Side-chain substitutions in a minibinder against a Camelina DUF724 protein

The target was DUF724 domain-containing protein 4-like from Camelina sativa.

Target sequence: MTLILYTIKAILIVDVPPPGSGEDIVLPFTKTLDYWKEYELSEFYNRIPQRPHFRPLFYSLGIFREWVALSLTMTFIELTKIVDDIGEDTPRSKLDGYKEASEMLEEHGFDVKAPLSRIKELLSVVKNGLKNIIEEQKGVEKDV

Starting binder, 89 residues: GAEELIKELEEMLDQGDKVDPFDLFKKVLEVVQELYKNVKDKTKRDKKANKAFTAYIKYINVLFNPNATEEDKERTKKELLEEVKKVGQ

All structures and binding outcomes described here were computed, and none was measured in the laboratory.

The first round combined F53G+F64Y, and the complex with this variant was predicted to be far tighter than the starting one. In the binder's third helix, Phe53 had rested against the target's Phe64 and Trp67, whereas glycine only grazed Trp67. Binder Tyr64 kept its predecessor's contact with target Glu78. The binder shifted, gaining a salt bridge from its Asp20 to target Lys94 and losing a hydrogen bond from its Asn50 to target Trp67. Removing a bulky ring may have allowed a better fit, but this round could not apportion the credit. The variant became the parent, the design on which further substitutions were made.

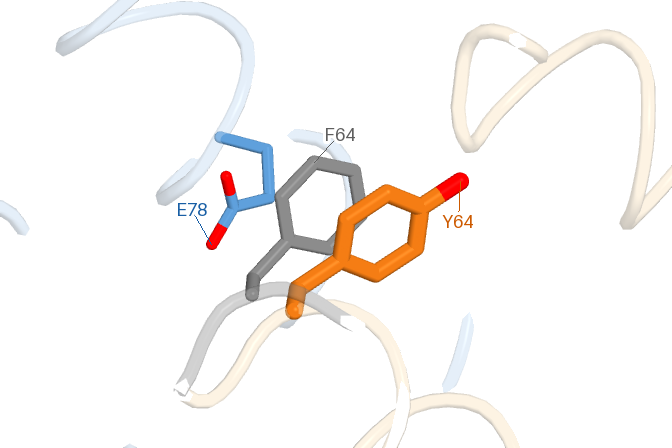
F64Y beside target Glu78, with the old side chain in gray, the new one in orange and the target's residues in blue. Throughout, dashed lines are the polar contacts of just the one model drawn; the text follows the consensus of the predictions, so the two can differ.

As a result of G53F in round 2, predicted affinity decreased. The restored ring lay against target Phe64 and Trp67 again and the hydrogen bond from binder Asn50 returned, but the binder's Asp20, Pro21 and Phe22 lost contacts with target Lys94, Glu78 and Thr75, respectively. Because Tyr64 stayed in the binder, this comparison isolated a benefit of Gly53, which was kept. Bulk here apparently bought local contact at the expense of the fit elsewhere.

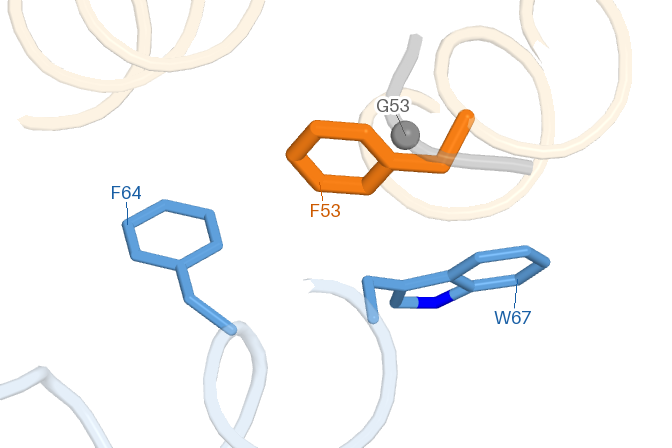
G53F with target Phe64 and Trp67.

In round 3, computation placed I57D far below the parent. Ile57, in the binder's third helix, had nestled against target Tyr35, Leu70 and Ser71, and with aspartate no reliable binding arrangement emerged. A carboxylate is costly to remove from water, and this largely nonpolar patch probably offered little in return.

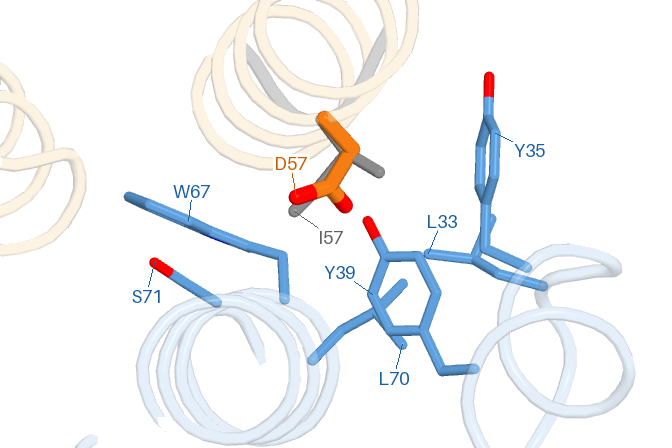
I57D laid onto the parent's pose, near target Tyr35, Trp67, Leu70 and Ser71.

The V32A variant of round 4 was predicted to bind far less tightly than the parent. Val32, in the binder's second helix, had pressed against target Phe64, and the alanine variant could not be placed on the target with confidence. The two lost methyl groups may have been needed to meet that ring, to support the binder's own helices, or both.

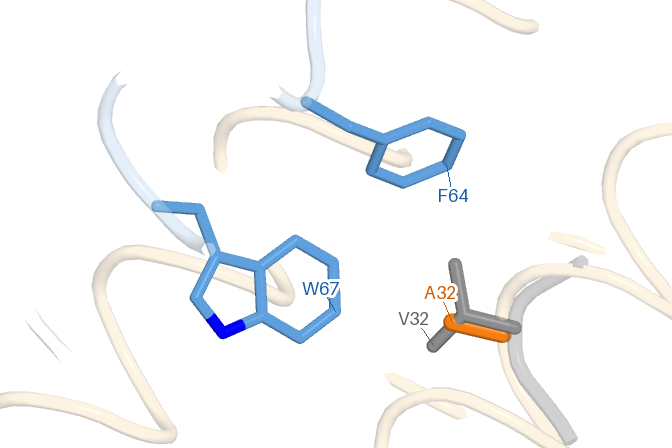
V32A with target Phe64 and Trp67.

Modelled binding after F22M+Y36W, in round 5, deteriorated sharply. Both positions lay in the binder's second helix, where Phe22 had covered target Thr75, Glu100, Ala101 and Met104, and Tyr36 had met target Leu61, Ile63 and Phe64. The variant yielded no dependable complex. Methionine gave up a rigid ring and tryptophan demanded more room, so either substitution, or both, could have been responsible.

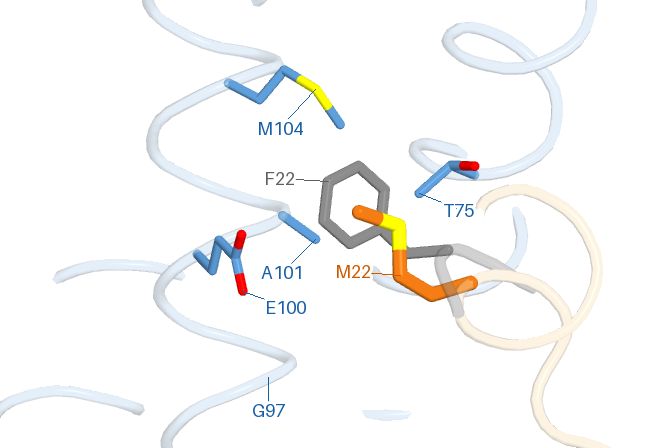
F22M among target Thr75, Gly97, Glu100, Ala101 and Met104.

In round 6, the complex with the I57T variant was predicted to be far weaker than the parent's. As with aspartate, the binder's contacts with target Tyr35, Leu70 and Ser71 gave way to an uncertain placement. Threonine is uncharged and branched like isoleucine, so charge alone could not explain both results. The site seemed to need a side chain of sufficient size and nonpolar character.

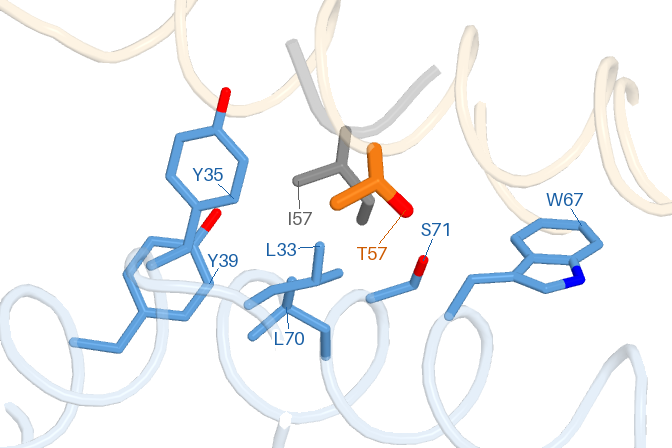
I57T near target Tyr35, Trp67, Leu70 and Ser71.

With A49G in round 7, computed affinity fell steeply. Ala49, in the binder's third helix, had only brushed target Ile63, Phe64 and Trp67. Glycine still skimmed the latter two, while binder Asn61 lost its contact with target Tyr39. These small changes hardly explained so large an effect. Glycine may have loosened the helix or left a small cavity, and the benefit seen at binder position 53 did not carry over.

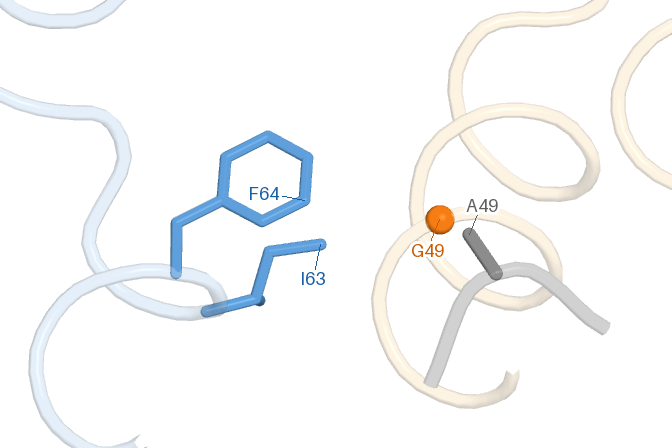
A49G with target Ile63 and Phe64.

The prediction for D20L in round 8 put it above the parent. In the loop before the binder's second helix, the salt bridge from Asp20 to target Lys94 was replaced by leucine packing against target Thr75. Binder Pro21 gained contacts with target Met74 and Thr75. Binder Phe22 moved from target Glu100 and Ala101 toward Val68, and binder Lys26 lost its salt bridge to Glu100. Surface ion pairs compete with water and often contribute little, which may explain why nonpolar packing outweighed them. D20L was carried forward.

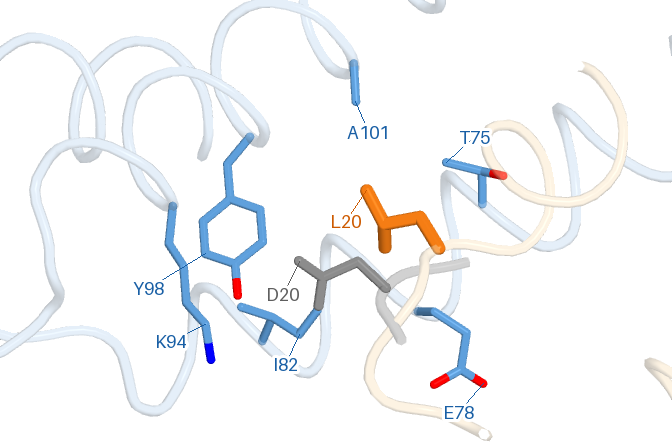
D20L with nearby target residues, including Thr75, Lys94 and Tyr98.

The L29A variant in round 9 was expected to bind about as tightly as the new parent. In this background neither leucine nor alanine at this position in the binder's second helix touched the target consistently, which probably explained the tolerance. A backbone hydrogen bond from binder Phe22 to target Ser71 disappeared without evident cost, as did the contact of binder Asn50 with target Trp67. The parent was retained.

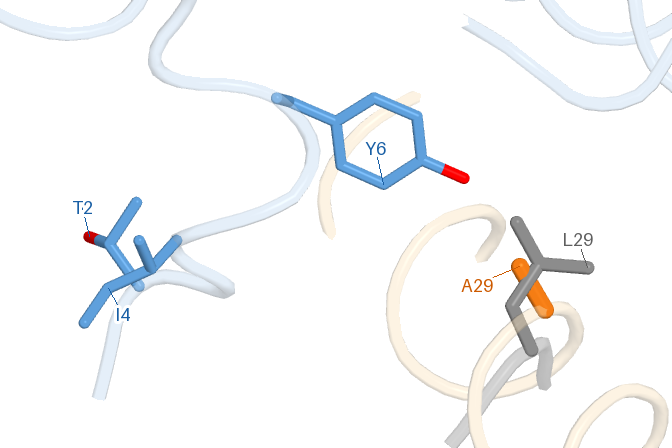
L29A with target Thr2, Ile4 and Tyr6.

After Q33G+Y64R in round 10, predicted binding remained comparable. Position 33, in the binder's second helix, had no lasting target contact before or after. Binder Arg64 preserved the tyrosine's packing against target Met74 and Glu78 and added a salt bridge to Glu78. Arginine's long stem and charged tip suited that pairing, but any gain might have been masked by the accompanying glycine. Neither substitution was kept.

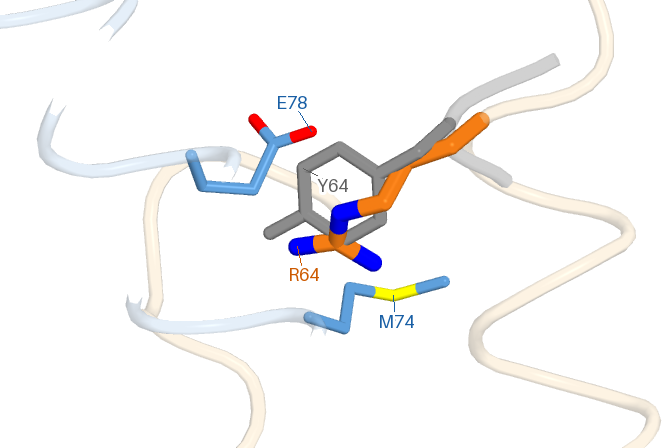
Y64R with target Met74 and Glu78.

In round 11, the complex with the Y64L variant was modelled as weaker than the parent's. Leucine still touched target Glu78 but no longer reached Met74, and the binder's Phe22 lost its backbone hydrogen bond to target Ser71. A shorter, wholly nonpolar side chain seemed a poorer match for a site that included a glutamate.

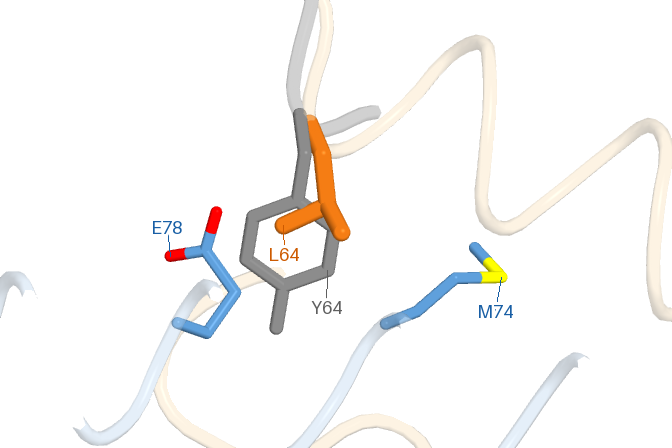
Y64L with target Met74 and Glu78.

D46F, in round 12, lowered the predicted affinity. Both aspartate and phenylalanine at this position in the binder's third helix lay against target Ile63, so the ring acquired no new partner. Elsewhere, binder Leu20 gained target Tyr98, and the backbone hydrogen bond to target Ser71 was lost. The contacts gave no clear reason for the decline, but a nonpolar neighbor was evidently no guarantee that a nonpolar replacement would help.

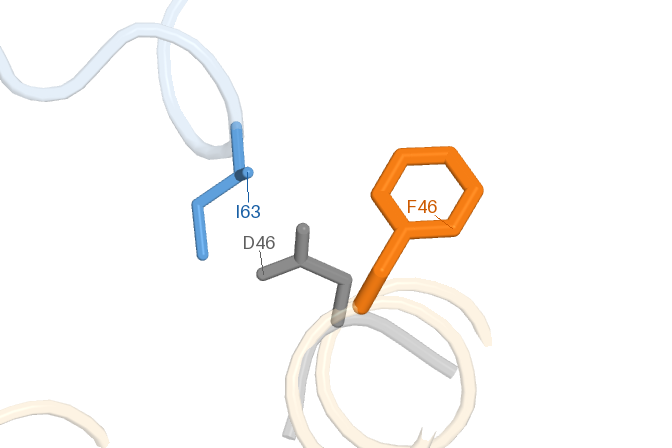
D46F beside target Ile63, with the earlier binder laid onto the new pose.

Computation in round 13 placed F22Y level with the parent. Binder Tyr22 kept the packing against target Leu72, Thr75 and Met104 and the backbone hydrogen bonds to Ser71 and Thr75. It no longer touched target Val68, and binder Pro21 lost target Glu78. The shared aromatic ring appeared to do the work, with the hydroxyl tolerated but unrewarded, and the parent stayed unchanged.

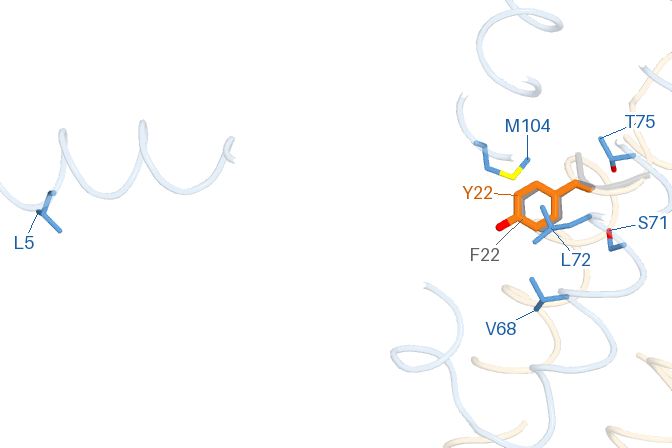
F22Y among target Val68, Ser71, Leu72, Thr75 and Met104.

The Y56F variant of round 14 was predicted to bind less tightly than the parent. Tyr56, in the binder's third helix, had both packed against target Ser71 and formed a hydrogen bond with it, and phenylalanine kept only the packing. Binder Phe22 also lost its contacts with target Val68 and, through the backbone, Ser71. Since the substitution removed only a hydroxyl, it suggested that the tyrosine's hydrogen bond helped position the binder.

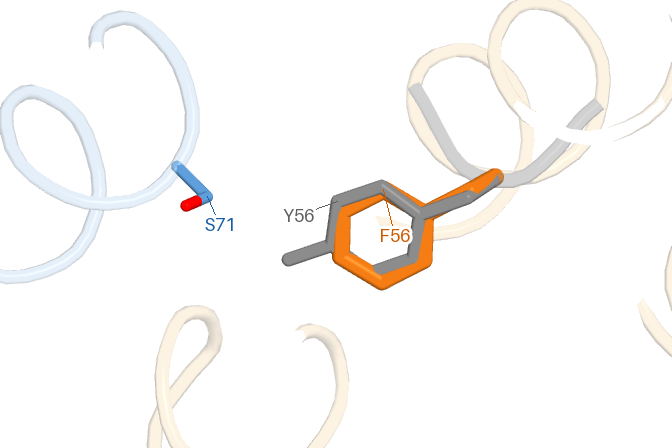
Y56F beside target Ser71.

Expected binding after E30Q+K58R, in round 15, was essentially unchanged. Position 30, in the binder's second helix, made no persistent target contact in either form, and both lysine and arginine at position 58, in the third, merely grazed target Tyr35. The backbone hydrogen bond to target Ser71 vanished again, making it a poor guide to outcome. These conservative, peripheral substitutions were not retained.

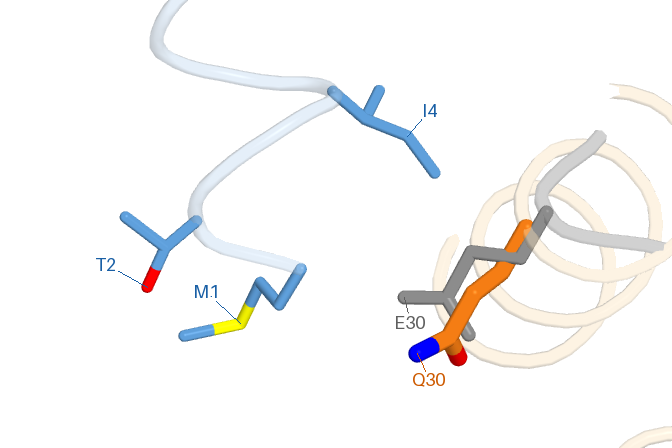
E30Q with target Met1, Thr2 and Ile4.

In round 16, the complex with the Y64M variant was computed to be weaker than the parent's. Methionine kept the contacts with target Met74 and Glu78 and added Tyr39 and Ile77, while binder Tyr56 also reached Met74. Wider contact therefore did not ensure a better prediction. Taken with the leucine and arginine variants, this suggested that binder position 64 preferred a large side chain with a flat, polar end near target Glu78.

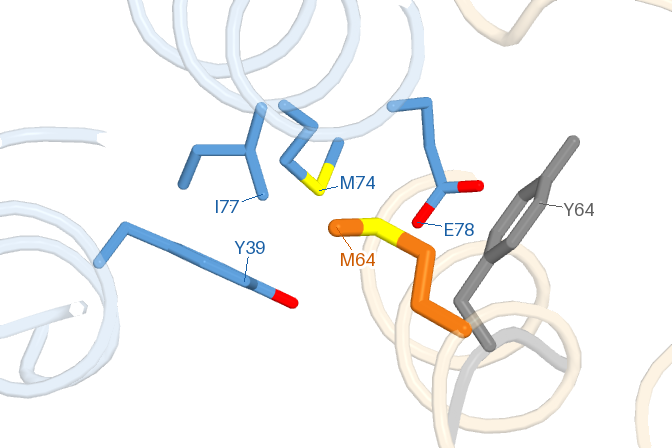
Y64M with target Tyr39, Met74, Ile77 and Glu78.

With N50F in round 17, predicted affinity held. Asn50, in the binder's third helix, had leaned on target Trp67, and phenylalanine did the same, while binder Pro21 lost its contact with target Glu78. Bringing two aromatic rings together conferred no apparent advantage, and the asparagine stayed.

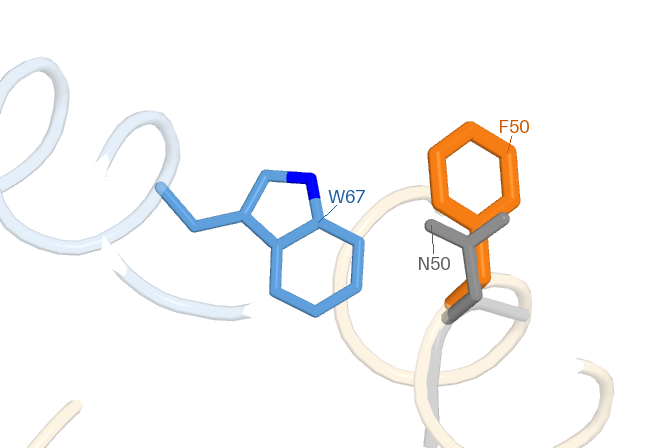
N50F beside target Trp67.

Modelling in round 18 likewise set N50M alongside the parent. Methionine also rested on target Trp67, while binder Leu20 gained target Tyr98 and binder Phe22 lost target Val68. With amide, aromatic and thioether side chains faring alike, binder position 50 appeared indifferent to these chemistries. The parent was kept.

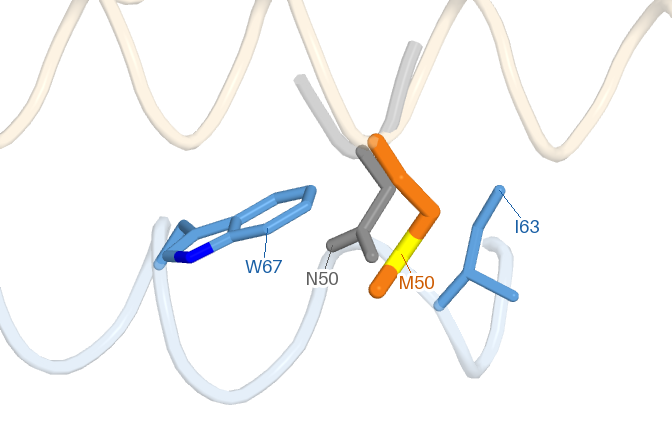
N50M with target Ile63 and Trp67.

The P21L variant of round 19 was predicted to bind far more tightly than the parent. At the start of the binder's second helix, Pro21 had touched target Met74, Thr75 and Glu78, whereas leucine engaged Met74 alone. Binder Leu20 moved from target Thr75 to Gly97 and Tyr98, and binder Phe22 regained target Glu100 while giving up Val68 and the backbone hydrogen bond to Ser71. Leucine's nonpolar side chain suited the methionine, and relief from proline's backbone constraint may have let its neighbors settle better. P21L was kept.

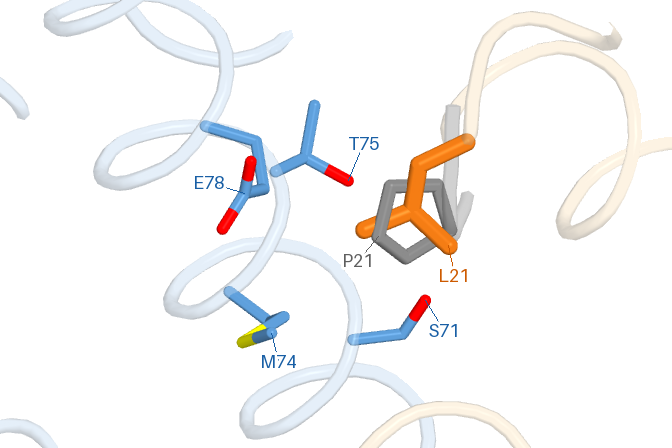
P21L with target Ser71, Met74, Thr75 and Glu78.

The best design overall thus carried D20L+P21L+F53G+F64Y. It was predicted to bind far better than the starting binder, with a confidently modelled interface.

Final sequence: GAEELIKELEEMLDQGDKVLLFDLFKKVLEVVQELYKNVKDKTKRDKKANKAGTAYIKYINVLYNPNATEEDKERTKKELLEEVKKVGQ

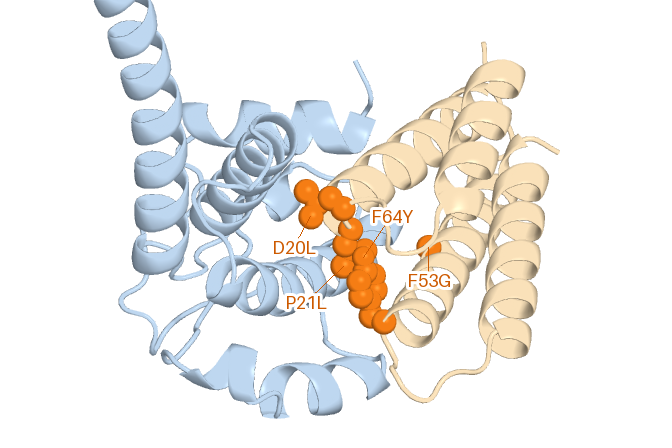
The final complex, with the target in pale blue, the binder in pale orange and the side chains that differ from the start as orange spheres.

For this target, the predictions favored a largely nonpolar face built from the binder's second and third helices and the loop leading into the second. They favored binder Leu20 against target Gly97 and Tyr98, binder Leu21 against target Met74, and an aromatic ring at binder position 22 over target Thr75 and Met104. Binder Ile57 needed its nonpolar bulk against target Tyr35, Trp67, Leu70 and Ser71. Target Phe64 was best served by keeping binder Val32 and Ala49; binder Tyr36 also covered it, though that position was never varied alone. Near target Trp67, glycine was preferred to phenylalanine at binder position 53.

Polar groups were favored at particular sites: the hydroxyl of binder Tyr56 for target Ser71, and tyrosine, or possibly arginine, at binder position 64 beside target Met74 and Glu78. Binder positions 29, 30, 33, 50 and 58 tolerated the substitutions tried. Within the binder, the predictions argued against small polar residues at 57, trimming 32 or 49, phenylalanine at 46, 53 or 56, leucine or methionine at 64, and F22M+Y36W together. Overall, they favored well-fitted packing over the accumulation of contacts or salt bridges.